Antibody design against 5-formyltetrahydrofolate cyclo-ligase

The target is 5-formyltetrahydrofolate cyclo-ligase: MKAELRKKILQEMKALSQEQKQAMDRALTERFLQHPFYQEAKVIATYLSFPHEFQTQELIERALKDGKKVLIPKTYPKGRMEFVVYDPKQLAKTSFGLLEPQGDLEVVEPSQIDLIHVPGLAFTTEGYRIGYGGGYYDRYLEHFAGHTMSTIHPCQVQEFNLEDHDIPVQEVLIYEGNL

The starting Fv, numbered sequentially along each chain: VH: EVQLQQSGPELVKPGASVKMSCKASGYDFAFFFMHWVKQKPGQGLEWIGYIVPYSNIKKYNEKFKGKATLTSDKSSSTAYMELSSLTSEDSAVYYCARGELLDYWGQGTLVTVSA VL: DIVMTQSPATLSVTPGDRVSLSCRASQSSNIVTHWYRQKSHESPRLLIKYYSTLESGIPSRFSGSGSGSDFTLSINSVEPEDVGVYYCQNKRNFGYTFGSGTKLEIK

The two are predicted to dock like this:
């Protein structure tokens, strides 16, 4: 019952207080930045967050300050996506308020990406995910040989049945800290 | 200061079960992994498994599935491990350790299995 | 299953010596390794996280390095209080494995 689990987790993520969420996101950002996959990477893909998700803005700013090439997803029909170079001057709001890349942005091939920061709603302890239902990341990761890492809140740790072709992330960083 | 206070030593007979505890203080118990680690006398460290108290998710080293059972009680900030069907091979010190990095450890619980 | 092989099994040194402890994982690449020290009659203590980052409160004479499947803990000038057994530990997703240990002794 993946659809019901998505709804439950989404509700729990939206129920976090602003202070709790900010503390969790800051601590997870620090752990991501200290991880060897990040430190060794030159080209890093991440994402632009919905309000309920781990907020990636600080991570992006820190990565740019560290001299990393930062990429964000651009999606296409039938679950296909590419990573394009992050350019804050070439973003536009969707009808849902999320920023998306626009214009002729440089597409970076999977073989040139060192680390993908992977979003999701629910994660197993083995790194399998339930996302928003489009299959974008599982499809993309089939052809990706670099490192993968996710940053999640404790409410996102779940057990669920796996599908064929599901691709786990290599590292799932679960928030630990005092709230 | 973070503290993990483990229950006292156990002298038990083969075939019995034993349940030990690890009481946490000085941090938010629910938001850190709790690991269990075995060390036989004069030997190295062996990871048993962990529990995530917030979500009650558990993972075991395959070697310990069926041997160890991990539980926790968030209201008392206490993690538990039960060992079943004890043999002399289970005689060891058992540690609890906090967090994904095992950054704080309890003092250990000595279990001696003796006929 | 990842096996962590540590060498040497025992290292006898004189205070002030520079020493290196080796840890090799049975799989190459994507191995996250931490280091712990256990003094006699004590619980283990985290020294180095993510193969090279010192834990708070650990003296700067300790350092870690490595990549792929090969990791090293170094002490640039051994002190008597450094006696103990050193364990590397691998994490892959949420699977954890300790190495066999290296015992550091003073001659």

All structures and binding outcomes here are computed predictions, not measurements.

The first mutant combines heavy-chain F31I and S55Y. F31 lies against target P154, Y175 and L179, while S55 grazes P154 and V157. Predicted affinity falls steeply. I31 trades P154 for G177, and Y55 reaches P154 and hydrogen-bonds to the C155 backbone. Heavy-chain Y54 loses P154 and D28 loses target N178, so the new contacts may come at the expense of established ones.

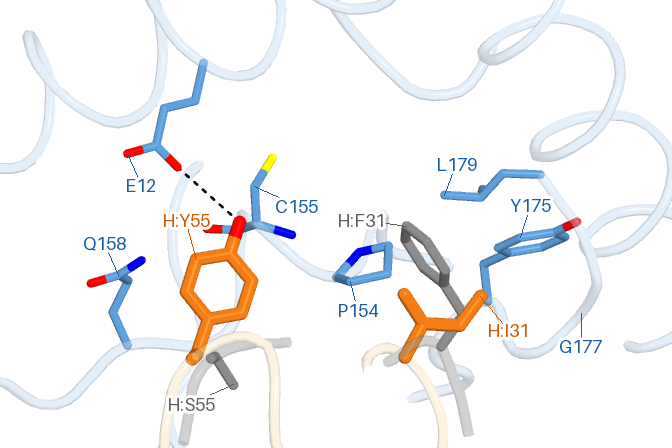
Heavy-chain F31I and S55Y near target P154, C155 and Y175, with old side chains gray, new ones orange and target residues blue. Here and below, any dashes link polar atoms that lie close in one sampled model; the description keeps to bonds found in a majority of the models.

Light-chain N30L and N93E alter an asparagine touching target F37 and another bonded to the E126 backbone. This mutant ranks lower than the starting design. L30 finds no lasting partner, and light-chain K91 loses its salt bridge to target E171. E93 hydrogen-bonds to target Y128 but sits against E126, where like charges plausibly repel.

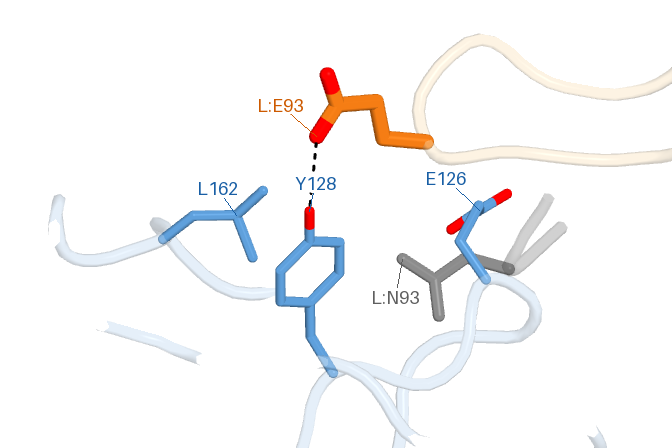
Light-chain N93E near target E126 and Y128, with the old binder laid onto the new pose.

Heavy-chain G99N comes with light-chain K49Y. G99 skims target E176, and the framework residue K49 has no regular contact. The mutant ranks far lower, and no reliable complex emerges. The glycine may leave little room for a side chain, but there are no contacts to test that idea.

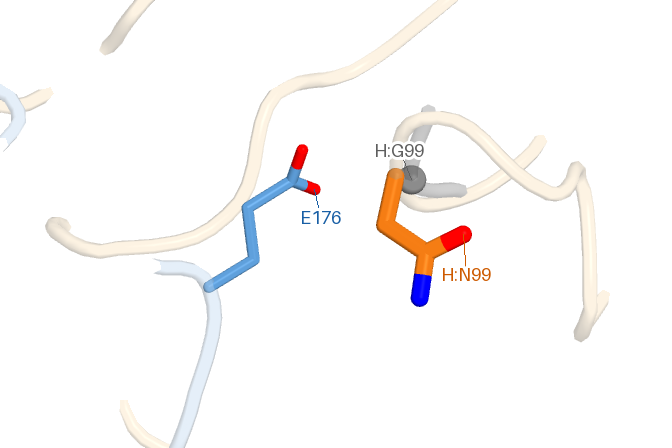
Heavy-chain G99N beside target E176.

Next are light-chain Y51H and N93R. Y51 touches target P36 and hydrogen-bonds to E40, while N93 bonds to the E126 backbone. Predicted affinity rises, making this mutant the incumbent. H51 stays on P36 and R93 on E126, though both hydrogen bonds disappear. A positive charge may suit the acidic surroundings of E126, but no new salt bridge appears to confirm it.

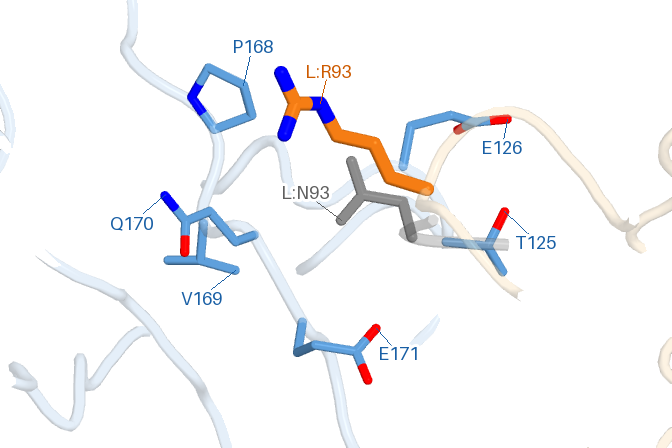
Light-chain N93R among target E126, P168, Q170 and E171.

Heavy-chain D28F and S55L replace an aspartate hydrogen-bonded to target N178 and L179 and a serine that brushes V157. The pair ranks below the incumbent. F28 rests on N178 and L179, and L55 on V157. Hydrophobic contact perhaps fails to repay the hydrogen bonds lost at the target's C-terminus, though either replacement could be responsible.

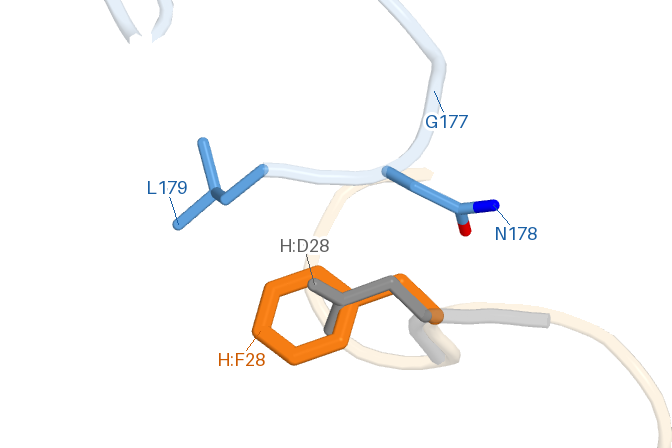
Heavy-chain D28F beside target G177, N178 and L179.

Heavy-chain G99R and E100H accompany light-chain V32I. G99 is close to target E176, E100 forms a salt bridge with R31 and a backbone hydrogen bond to E176, and V32 grazes H35 and E171. A large fall in predicted affinity follows. R99 bonds to the target backbone at E176 and N178, H100 hydrogen-bonds to R31 and E176, and I32 meets H35. Losing the R31 charge pair, along with heavy-chain D28's hold on the C-terminus, probably outweighs these additions.

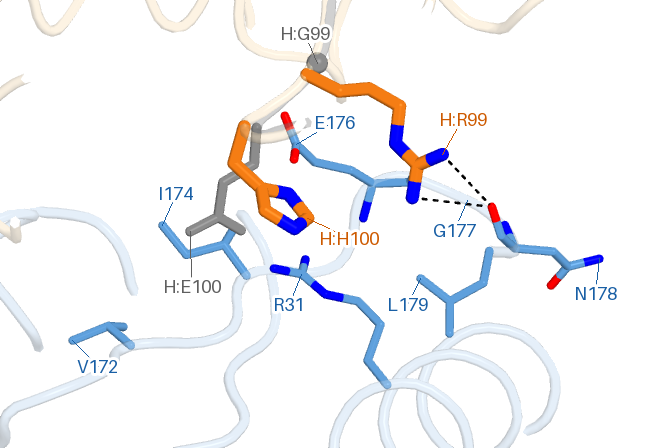
Heavy-chain G99R and E100H near target R31, E176 and N178.

Heavy-chain Y27P, Y50R and Y54I remove tyrosines that respectively skim target N178, hydrogen-bond to T125, and cover P154 and C155. This mutant ranks far lower and yields no trustworthy binding geometry. Proline could distort CDR-H1, or arginine could fit poorly at T125, but the cause remains unresolved.

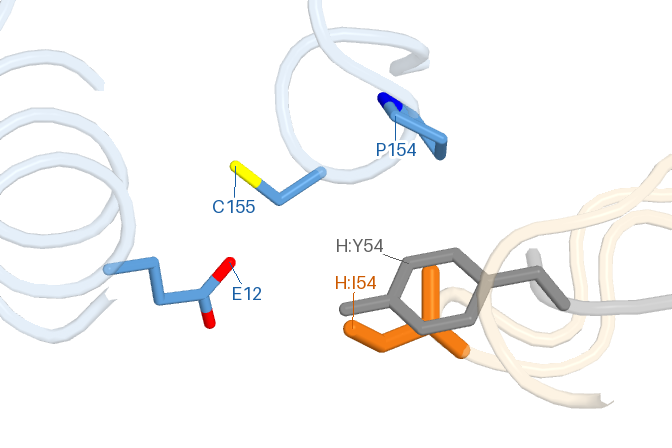
Heavy-chain Y54I near target P154 and C155.

Heavy-chain V52Y is paired with light-chain F94R. V52 makes no consistent contact, whereas F94 leans on target E126. The mutant ranks higher and becomes the incumbent. Y52 spans target P154, V157 and I174 and hydrogen-bonds to the Y175 backbone, while heavy-chain F33 gains T125. R94 has no stable partner, so filling a hydrophobic patch beyond valine's reach is the likelier explanation, although the replacements are not tested separately.

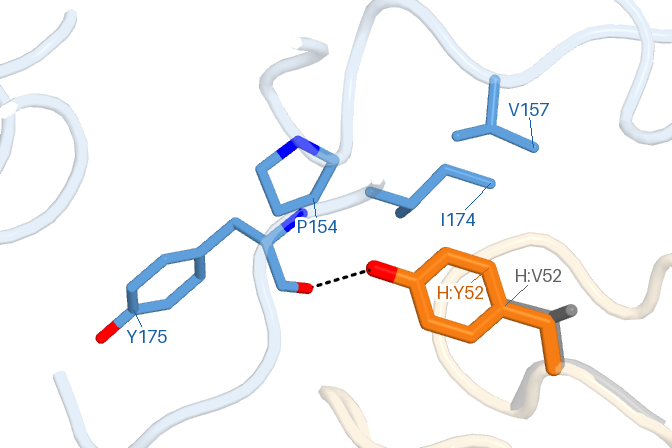
Heavy-chain V52Y among target P154, V157, I174 and Y175.

Heavy-chain F33G, Y52L and K59G take away the phenylalanine on target T125 and I174, the newly added tyrosine, and a salt bridge to E126. Predicted affinity holds about level, and the incumbent stays. G33 keeps the backbone bond to target E176, L52 only skims the patch, and G59 loses contact. A new backbone bond from heavy-chain F31 to target G177 may compensate, but the contacts do not fully explain such tolerance.

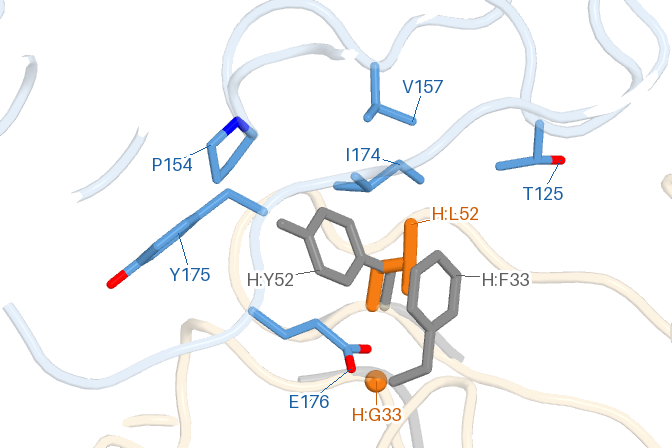
Heavy-chain Y52L and F33G near target T125, V157, I174 and E176.

In heavy-chain F31Y and F32T, the first original ring contacts target P154 and L179, and the second E176 and G177. The ranking is essentially unchanged, so neither is kept. Y31 touches target M24, P154 and Y175 and bonds to G177 through its backbone, while T32 hydrogen-bonds to G177 and N178. Heavy-chain D28 shifts from N178 and L179 to G177, suggesting that the target's tail accepts an alternative, comparable set of hydrogen bonds.

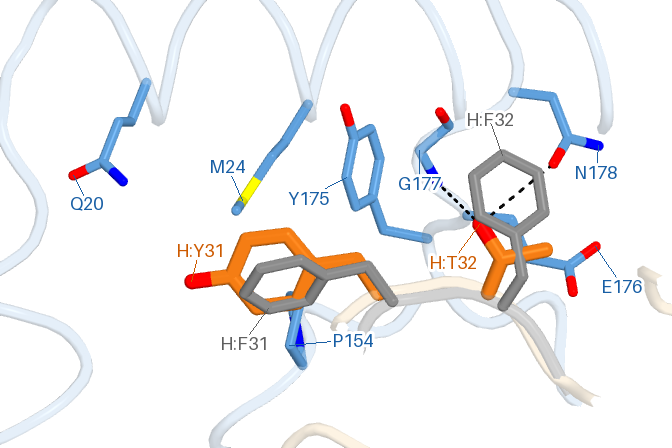
Heavy-chain F31Y and F32T near target M24, P154, G177 and N178.

Heavy-chain Y54L joins light-chain T53V and K91S. Y54 touches target P154, T53 has no regular partner, and K91 forms a salt bridge with E171. Up goes predicted affinity, and all three replacements enter the incumbent. L54 retains P154, V53 gains Q34, and S91 only grazes E171. New hydrogen bonds link heavy-chain S55 to the target's V157 backbone, light-chain R94 to the T125 backbone, and the light-chain R93 backbone to E171. Heavy-chain Y52 gives up target I174 and Y175. Smaller side chains may let the loops settle more favorably.

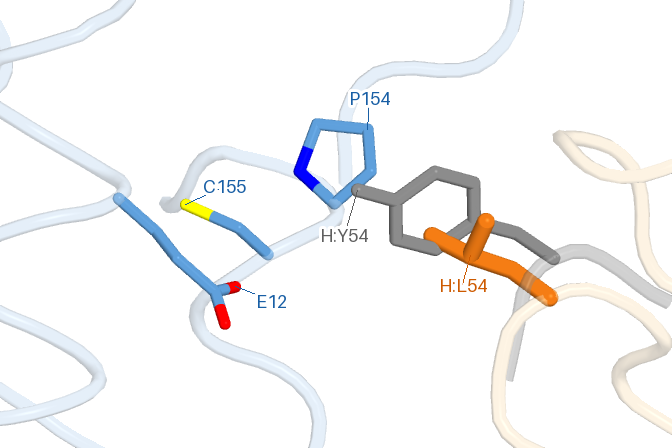
Heavy-chain Y54L beside target P154 and C155.

Heavy-chain D28Y is combined with light-chain K49H and R93P. D28 hydrogen-bonds to target N178, K49 brushes Q34, and R93 contacts P168, Q170 and E171. The mutant ranks about even with the incumbent and is not carried forward. Y28 moves to L179, H49 hydrogen-bonds to Q34, and P93 disengages. Heavy-chain F33 loses its bond to target E176, while F31 gains M24, Y175 and N178. Gains and losses seem to cancel.

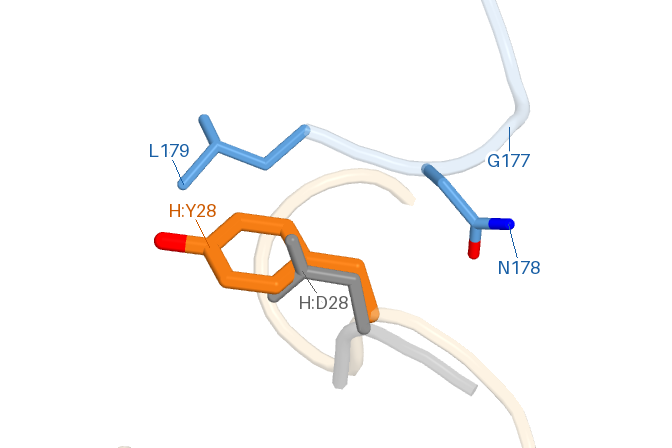
Heavy-chain D28Y near target G177, N178 and L179.

Heavy-chain F31I and Y52V shrink the residue on target P154 and L179 and the one on V157. Predicted affinity falls. I31 keeps its partners and adds E176, but V52 merely grazes T125, and heavy-chain S55 loses its bond to V157. Heavy-chain D28 releases target N178, as in the earlier F31I mutant. Valine may be too short here, or branched isoleucine may unsettle CDR-H1.

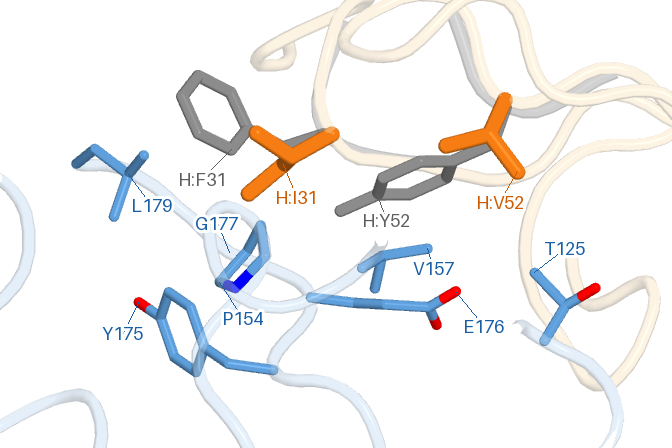
Heavy-chain F31I and Y52V near target T125, P154, V157 and L179.

Heavy-chain Y52V is also tried with E100W. Y52 rests on target V157, while E100 pairs with R31 and hydrogen-bonds to I174 and E176. This mutant ranks far below the incumbent. V52 loses contact, and W100 lies on I174 and keeps the E176 backbone bond, but the salt bridge is gone. The hydrogen bonds from heavy-chain S55 and light-chain R93 also vanish. The deeper fall than in the previous Y52V mutant suggests that the acid matters.

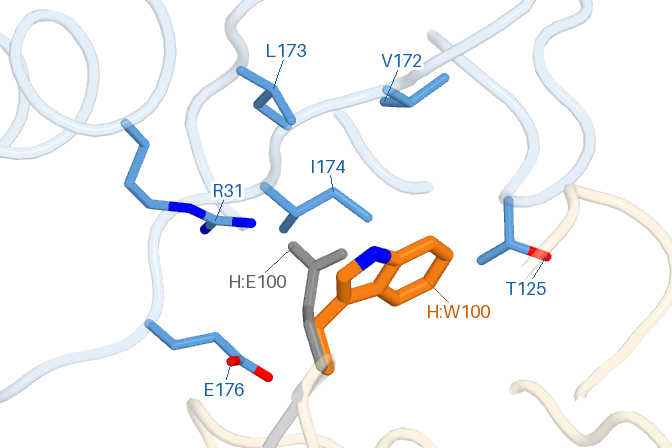
Heavy-chain E100W among target R31, I174 and E176.

The best design ranks far higher than the start. It carries heavy-chain V52Y and Y54L with light-chain Y51H, T53V, K91S, N93R and F94R: VH: EVQLQQSGPELVKPGASVKMSCKASGYDFAFFFMHWVKQKPGQGLEWIGYIYPLSNIKKYNEKFKGKATLTSDKSSSTAYMELSSLTSEDSAVYYCARGELLDYWGQGTLVTVSA VL: DIVMTQSPATLSVTPGDRVSLSCRASQSSNIVTHWYRQKSHESPRLLIKYHSVLESGIPSRFSGSGSGSDFTLSINSVEPEDVGVYYCQNSRRRGYTFGSGTKLEIK

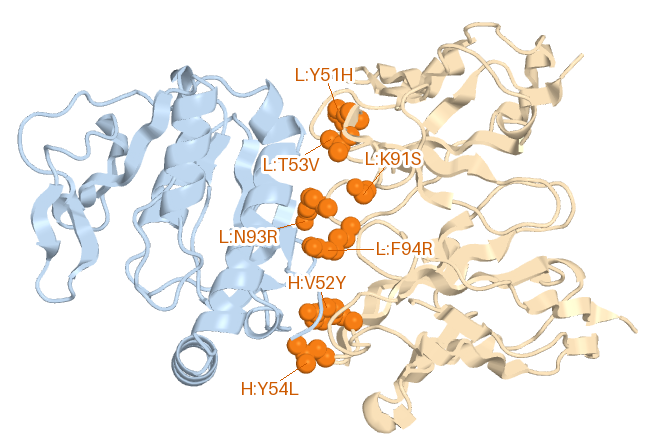
The final complex, with the target pale blue, the binder pale orange and side chains that differ from the start as orange spheres.

The predictions favor an acid at heavy-chain 100 facing target R31, and hydrogen bonds from CDR-H1 to the target's E176–N178 stretch. Around target P154 and V157, they favor an aromatic at heavy-chain 31, something larger than valine at 52, leucine at 54 and a small hydrogen-bonding residue at 55. On the light chain, Y50, H51 and V53 cover target Q34–P36, and N30 meets F37 and H147. A small residue at light-chain 91 with arginines at 93 and 94 suits the region around target T125 and E171, although R93 and the heavy-chain F33 and K59 side chains can be lost in some combinations.

Replacements to avoid are those that enlarge heavy-chain G99 or S55, remove the E100 charge, put isoleucine at heavy-chain 31, or place an acid at light-chain 93 beside target E126. Every mutant changes several residues at once, so these preferences remain inferences from combinations.